Designing a nanobody against a putative transcriptional regulator from Actinomycetes

The starting design is a 112-residue nanobody (VHH) that has no reliable modelled position on its target, a putative transcriptional regulator from Actinomycetes. All structures and binding outcomes here are computed, not measured.

Target sequence: MHQRVNKLGPLEAVVMEHLWARNRPTAVRDVLDELAHDRGLAYTTVMTVMDNLHRKGLLQRKRVGRAYHYYPAQSRDEHTAVLMGEVLADTADRANALLHFVEQMPTEELDRLRAALDRRDLGRSQHE

Starting nanobody: EVQLVESGGGLVQAGGSLRLSCVASGIRLEYRSLAWYRQPPGNERDWVATIFGRRIRYADSVKGRFTVSRDNAKNTLYLQMNSLEPEDTATYYCWDLLDAIWGQGTLVTVSS

Co-folded model of the target and the binder:
Amino acid sequence: MHQRVNKLGPLEAVVMEHLWARNRPTAVRDVLDELAHDRGLAYTTVMTVMDNLHRKGLLQRKRVGRAYHYYPAQSRDEHTAVLMGEVLADTADRANALLHFVEQMPTEELDRLRAALDRRDLGRSQHE
Amino acid sequence: EVQLVESGGGLVQAGGSLRLSCVASGIRLEYRSLAWYRQPPGNERDWVATIFGRRIRYADSVKGRFTVSRDNAKNTLYLQMNSLEPEDTATYYCWDLLDAIWGQGTLVTVSS
């Protein structure tokens, strides 16, 4: 059985992208108001999608007053990194596959990546 | 089919320790973003910790008391809980981000 790499439907993706860009806990009404100009969405549709994303563990929520406010469980970059990891899970030589990917990068992006890796090259454990 | 099964919960006195296990099937844990969440009675699920590769992040409320580890040979994720407090009482869940799969949970009760 192959694992799906992307499990988001179209509207789920729109909501996730919106919440990642907003970068703070957001009520369903605020998501609806901010998306309504672009998509003609009903409140109950947005509420259902956000509840589904919460049940899937892609959104967390907390109570603020009488309403739940929702926020992503992981940053957009963290989510992307998980998807990349799944693509690489079946690769016999991940380091070599990554080298082929990195060879396609514009030089400026590669330089930034190299600098970021150098800042972490001491082999330290990652902690919060 | 992907399954996550938590175990190791129970009743423990405040100040005590407990180790939870999450055994996975259908996936290789070393390639996944995995998390522990907990749901106190009558409350929402709260994030506890996340492991992806070599990176582990903890909620502020558990830092220094809880430790996540992984045994890839046994395909098992662990949560070592030390210096337990009554507010740690909850059902603890293991979660896999990519498939959005939860385990059934294991109850931890910390008595004063």
């Amino acid at each position: 059985m192959h694992q799906r790499v992307n499990k988001l439907g179209p509207l789920e993706a729109v909501v996730m992208e919106h919440l990642w860009a907003r970068n703070r806990p957001t009520a369903v009404r605020d998501v609806l108001d901010e998306l309504a100009h672009d998509r003609g969405l009903a409140y109950t549709t947005v509420m259902t999608v956000m509840d589904n994303l919460h049940r899937k563990g892609l959104l967390q929520r907390k109570r603020v007053g009488r309403a739940y406010h929702y926020y992503p469980a992981q940053s957009r970059d963290e989510h992307t990194a998980v998807l990349m990891g799944e693509v690489l899970a079946d690769t016999a030589d991940r380091a070599n596959a990554l080298l082929h990917f990195v060879e396609q990068m514009p030089t400026e992006e590669l330089d930034r990546l190299r600098a970021a890796l150098d800042r972490r090259d001491l082999g330290r454990s990652q902690h919060e | 089919e992907v399954q996550l099964v938590e175990s190791g919960g129970g009743l423990v006195q405040a100040g005590g320790s407990l180790r939870l296990s999450c055994v996975a099937s259908g996936i290789r844990l070393e390639y996944r973003s995995l998390a522990w969440y907990r749901q106190p009675p009558g409350n929402e699920r709260d994030w506890v910790a996340t492991i992806f590769g070599r990176r582990i992040r903890y909620a502020d409320s558990v830092k220094g008391r809880f430790t996540v580890s992984r045994d890839n040979a046994k395909n098992t994720l662990y949560l070592q809980m030390n210096s337990l407090e009554p507010e740690d009482t909850a059902t603890y869940y293991c979660w896999d981000l990519l498939d959005a799969i939860w385990g059934q949970g294991t109850l931890v009760t910390v008595s004063s």

Residues are numbered sequentially along each chain, without an antibody numbering scheme. Every replacement is in the binder, and each mutant is made from, and compared with, the best design so far.

1. What is the verdict on Y31E, in CDR1? Prediction: unfavourable, with weaker binding. The binder's Tyr31 gives up a broad aromatic ring for a smaller, negatively charged side chain. Neither version settles into a dependable pose, so no particular contact explains the decline. The starting design stays.

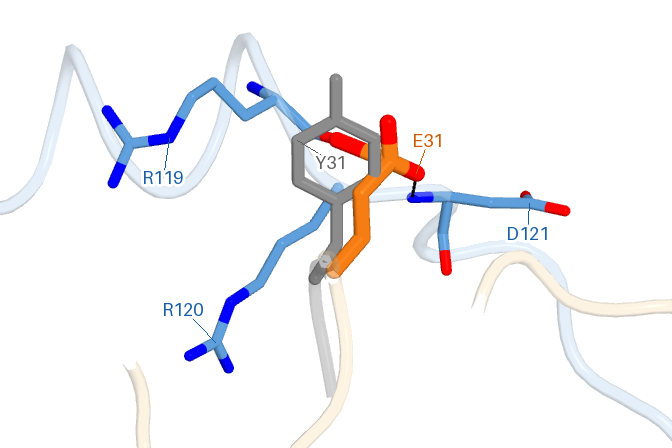
Y31E near target Arg119, Arg120 and Asp121, with the old binder laid onto the new pose; in the close-ups the old side chain is gray, the new one orange and the target's residues blue. The close-ups each come from a single predicted structure, whose polar contacts are dashed; a bond that most other predictions lack is treated as absent in the text.

2. How does Y31R change affinity for the target? Prediction: it probably lowers it. The placement on the target is still uncertain. Since both a negative and a positive replacement fare worse, losing the ring may matter more than the sign of the charge. Tyr31 is kept.

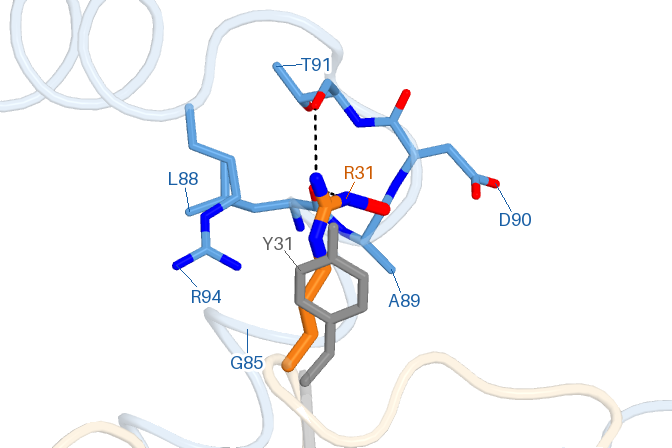
Y31R, with target Gly85, Leu88, Ala89, Asp90, Thr91 and Arg94.

3. How does L98R, in CDR3, alter the way the binder recognises the target? Prediction: recognition worsens. Leucine suits burial against a nonpolar surface, whereas arginine is costly to take out of water. That could be the reason, but there is no trustworthy pose in which to check it. Leu98 is kept.

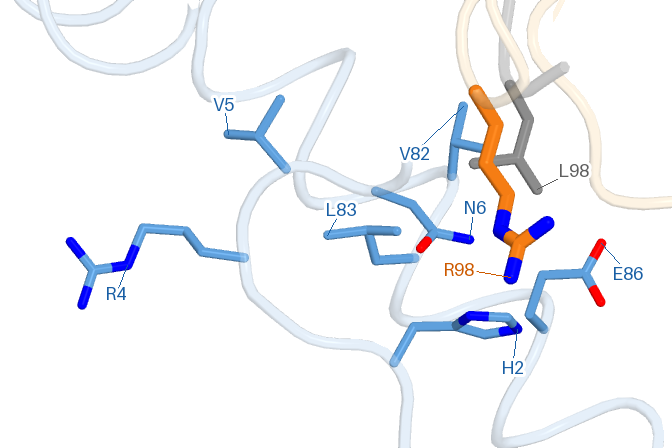
L98R, with target His2, Arg4, Val5, Asn6, Val82, Leu83 and Glu86.

4. Is the R28W+R54V mutant expected to lose affinity for the target? Prediction: yes, affinity is lost. Hydrophobic residues replace one arginine in CDR1 and another in CDR2, yet the binder still finds no definite site. The effects of the two replacements cannot be separated, and both are dropped.

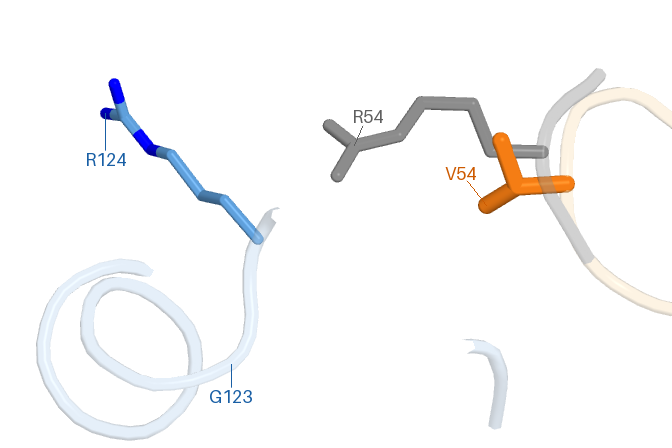
R54V, with target Gly123 and Arg124.

5. What does R32D+F52P do to binding? Prediction: it impairs binding. The first replacement reverses a charge in CDR1. The second removes an aromatic ring from CDR2 and restricts the backbone. Either could be harmful, and the unresolved pose cannot tell us which. Neither is kept.

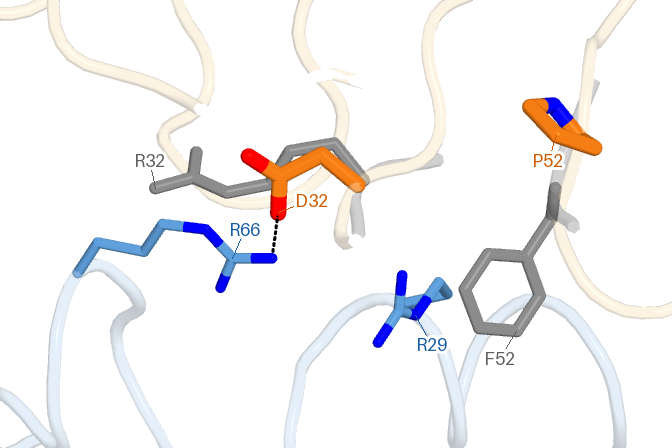
R32D+F52P, with target Arg29 and Arg66 and the old binder laid onto the new pose.

6. What is the verdict on R32Y? Prediction: unfavourable, with weaker binding. Here the binder's Arg32 is changed alone, to a neutral aromatic residue. Its positive charge or flexible reach may be useful, although neither design is placed well enough to reveal a partner. The starting design remains the best design so far.

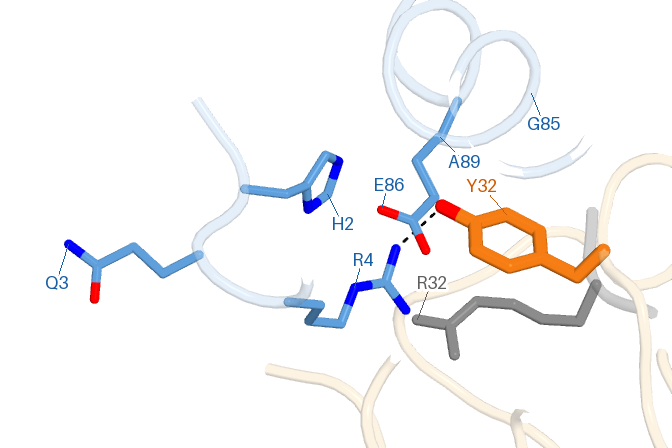
R32Y, with target His2, Gln3, Arg4, Gly85, Glu86 and Ala89.

7. How does L97Y, in CDR3, change affinity for the target? Prediction: it probably raises it greatly. The binder now takes up a well-defined pose. Its Tyr97 rests against the target's Leu58, Gln74, His79 and Val82 and hydrogen-bonds to His79. This patch, formed by loop and helix residues, is partly nonpolar and partly polar. Tyrosine plausibly anchors the binder because it offers both a flat ring and a hydroxyl, which leucine lacks. The mutant becomes the best design so far.

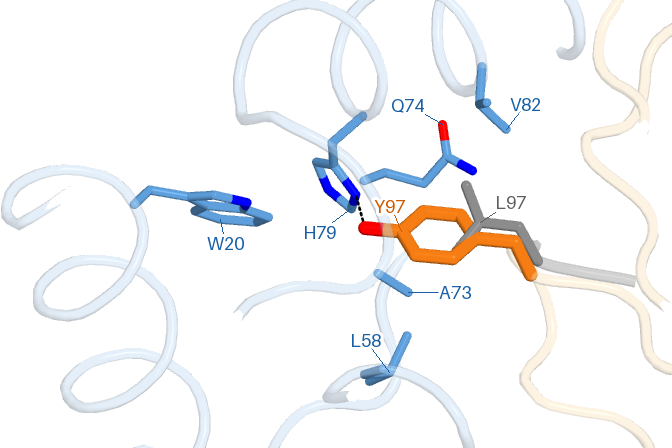
L97Y, with target Trp20, Leu58, Ala73, Gln74, His79 and Val82.

8. How does S33E+A100Q, spanning CDR1 and CDR3, alter recognition of the target? Prediction: recognition worsens sharply. The binder's Ser33 hydrogen-bonds to target Gln74, and Glu33 keeps such a bond while also pressing against that residue. The binder's Ala100 only grazes target Lys56, whereas Gln100 lies against Lys56 and Leu58. These added contacts do not explain the loss. Confining a larger, charged group at position 33 may be costly, but neither replacement is tested alone. The pair is dropped.

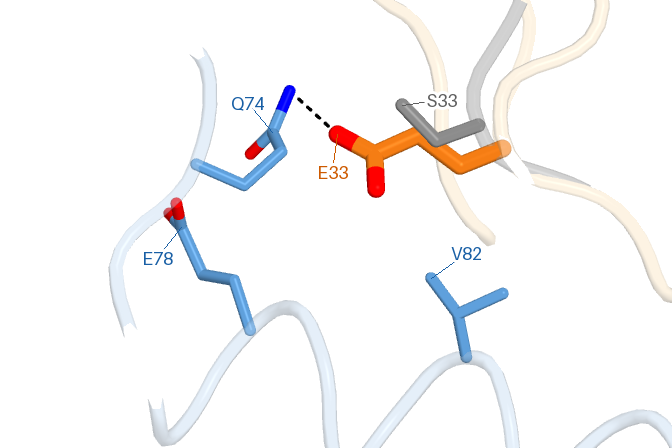
S33E, with target Gln74, Glu78 and Val82.

9. Is the L98D+I101Y mutant, changed within CDR3, expected to lose affinity? Prediction: yes, a great deal is lost. Beforehand, the binder's Leu98 sits against target Val5, Val82 and Glu86, while its Ile101 has no consistent partner. The mutant no longer has a reliable pose. Aspartate would put a negative charge between valines and beside a glutamate, which makes it the likelier cause, though Tyr101 may contribute. Both are discarded.

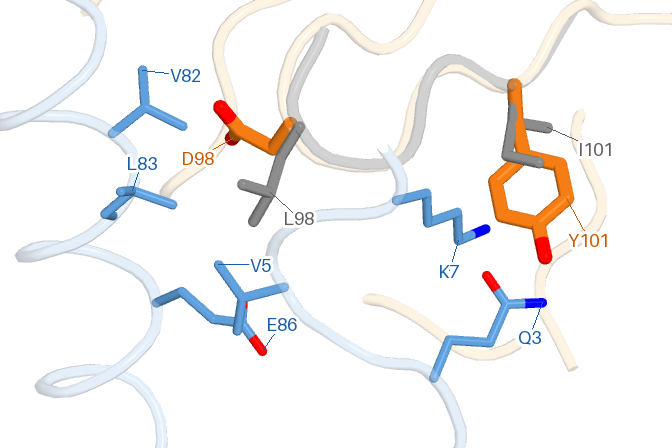
L98D+I101Y laid onto the earlier design's pose, with target Gln3, Val5, Lys7, Val82, Leu83 and Glu86.

10. What does Y97N do to binding? Prediction: it severely impairs binding. The defined pose disappears, and with it the packing of the binder's Tyr97 on target Leu58, Gln74, His79 and Val82 and its hydrogen bond to His79. Asparagine can form hydrogen bonds, but is probably too short and polar to fill this site. Tyr97 stays.

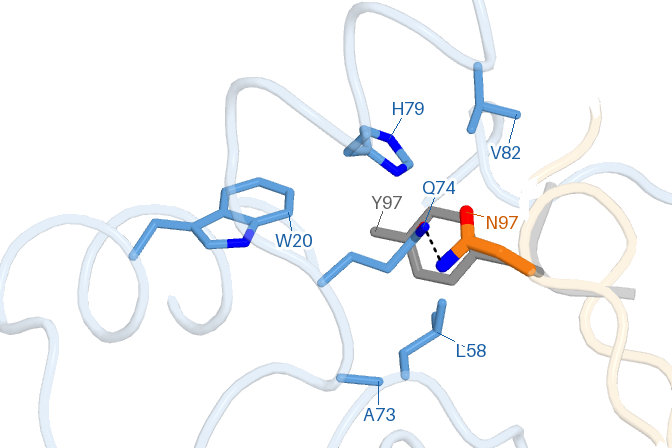
Y97N, with target Trp20, Leu58, Ala73, Gln74, His79 and Val82.

11. What is the verdict on D99S+A100Q, in CDR3? Prediction: favourable, with improved binding. The binder's Ser99 merely brushes target Arg4, as Asp99 does. Gln100 exchanges alanine's faint contact with target Lys56 for packing on Asn6 and Leu58. Elsewhere, the binder's framework Tyr37 now lies against target Gly57 and hydrogen-bonds to its backbone, and its Phe52 meets target Glu78, while its Trp95 stops packing on Lys56.

The longer glutamine may help reseat the binder, but the credit belongs to the pair. Because A100Q is tolerated here, suspicion in mutant 8 falls more heavily on S33E. Both D99S and A100Q are carried forward.

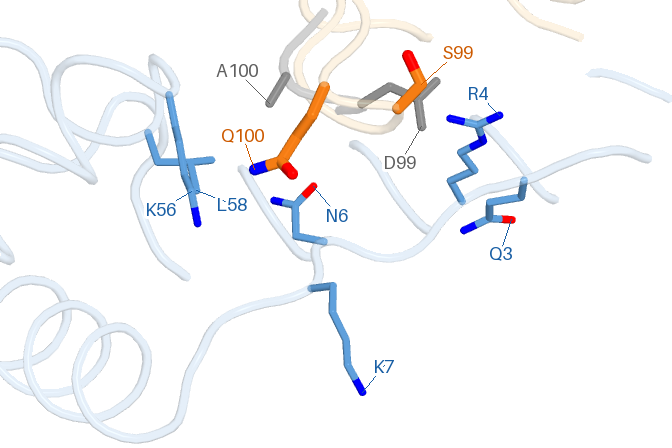
D99S+A100Q, with target Gln3, Arg4, Asn6, Lys7, Lys56 and Leu58.

12. How does S33G, in CDR1, change affinity for the target? Prediction: it probably lowers it greatly. The hydrogen bond from the binder's Ser33 to target Gln74 is gone, and Gly33 makes only glancing contact with target Val82. The binder's Tyr37 also loses its packing on target Gly57. Glycine may loosen the backbone as well. Taken with the Glu33 result, this suggests a site that suits a small, neutral hydrogen-bonding side chain. Ser33 stays.

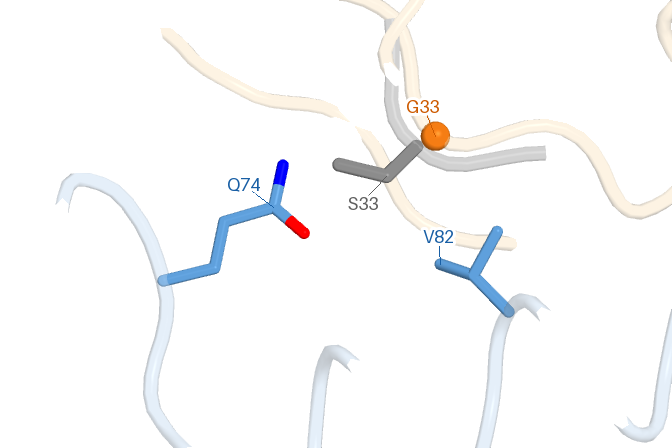
S33G, with target Gln74 and Val82.

13. How does F52I, in CDR2, alter recognition of the target? Prediction: recognition worsens. The binder's Phe52 covers Glu78, Ala81 and Val82 along a target helix, while Ile52 reaches only Glu78. The binder's Tyr97 also loses contact with target Val82, and its Tyr37 stops packing on Gly57. A new salt bridge from binder Arg57 to target Glu78 does not appear to compensate. The breadth of the ring seems to matter beyond simple hydrophobicity, and Phe52 is kept.

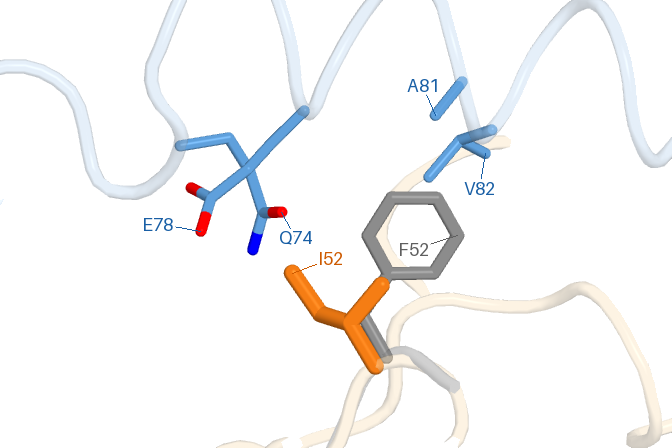
F52I, with target Gln74, Glu78, Ala81 and Val82.

14. Is the I56L mutant, changed in CDR2, expected to lose affinity? Prediction: no, it gains affinity. The binder's Ile56 has no lasting contact, whereas Leu56 rests on His127 near the target's C-terminus. In CDR3, Leu98 gains packing on target Arg4, and Ile101 on target His2. Leucine branches farther from the backbone than isoleucine, which may improve its reach or let the binder settle differently. Chain ends are often mobile, so this explanation is tentative. I56L is carried forward.

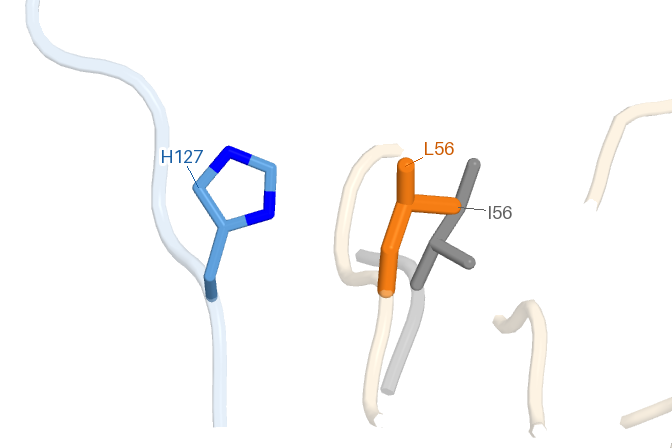
I56L, with target His127.

15. What does S99L, in CDR3, do to binding? Prediction: it leaves binding essentially unchanged. The binder's Ser99 skims target His2, Gln3 and Arg4, while Leu99 packs on Arg4. Aspartate, serine and leucine all meet only the target's N-terminal loop here, suggesting an edge position where extra nonpolar contact earns little. Ser99 is retained.

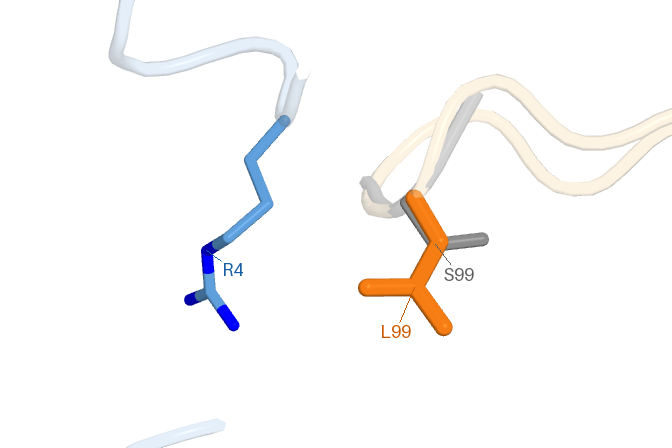
S99L, with target Arg4.

16. What is the verdict on Y97M? Prediction: strongly unfavourable, with much weaker binding. The binder's Met97 still contacts target Leu58, Gln74, His79 and Val82, but loses tyrosine's hydrogen bond to His79 and its packing on Val5 and Ala73. In the framework, Tyr37 loses its packing on target Gly57, and Asp46 its packing and salt bridge with target Arg61.

The binder's Gln100 gains contact with target Lys56, and its Trp102 a hydrogen bond to the backbone of target Arg55, apparently without making up the loss. Leucine, asparagine and methionine all fall short, which suggests that the site needs aromatic bulk and hydrogen bonding together. Tyr97 stays.

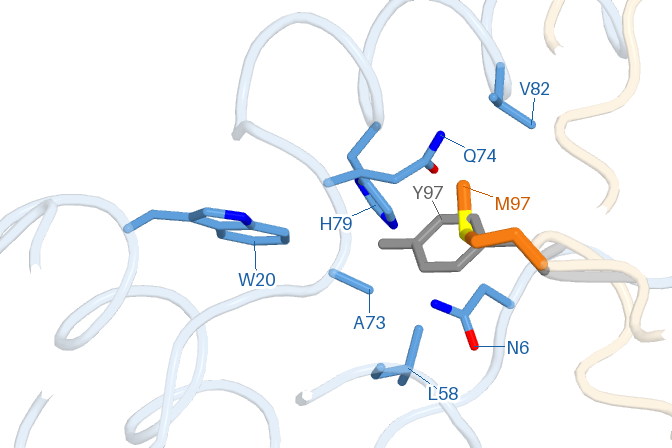
Y97M, with target Asn6, Trp20, Leu58, Ala73, Gln74, His79 and Val82.

The best design overall is mutant 14, which carries I56L+L97Y+D99S+A100Q. It has a confidently modelled interface and is predicted to bind far better than the starting design.

Final nanobody: EVQLVESGGGLVQAGGSLRLSCVASGIRLEYRSLAWYRQPPGNERDWVATIFGRRLRYADSVKGRFTVSRDNAKNTLYLQMNSLEPEDTATYYCWDYLSQIWGQGTLVTVSS

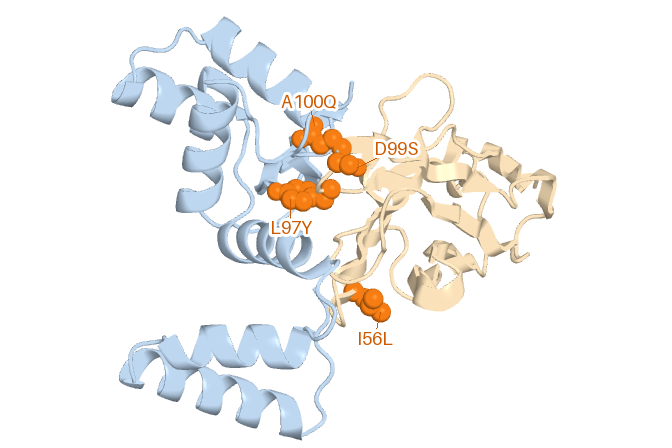
The whole final complex, with the target pale blue, the binder pale orange and the side chains that differ from the start as orange spheres.

What does this target want from a binder? Above all, the predictions favor tyrosine at binder position 97, filling the site lined by target Val5, Leu58, Ala73, Gln74, His79 and Val82 and hydrogen-bonding to His79. Around it they favor nonpolar Leu98 against target Val82 and Glu86, a broad aromatic ring at position 52 over the helix bearing Glu78, and a small serine at position 33 for target Gln74. Leu56 and the Ser99 and Gln100 pair add predicted gains, though position 99 also accepts leucine.

The final model draws on the framework too: binder Tyr37 and Trp95, the latter at the base of CDR3, meet the target loop around Gly57, while Glu44 and Asp46 pair with target Arg61. In the CDRs, Glu30 forms a salt bridge with target Arg94, Arg32 with Glu86, and Arg55 with Glu78, and Tyr31 lies against target Gly85 and Arg94. Binder Arg28 and Arg32 sit near the like charges of target Arg94 and Arg4, respectively, but the mutants that remove them, all made before a pose emerges, fare worse.

The predictions argue against charge at positions 31 and 98, against losing the ring at 52 or 97, and against glycine or, less certainly, glutamate at 33. They favor side chains that match the shape and polarity of each site, since added contact alone does not ensure better predicted binding.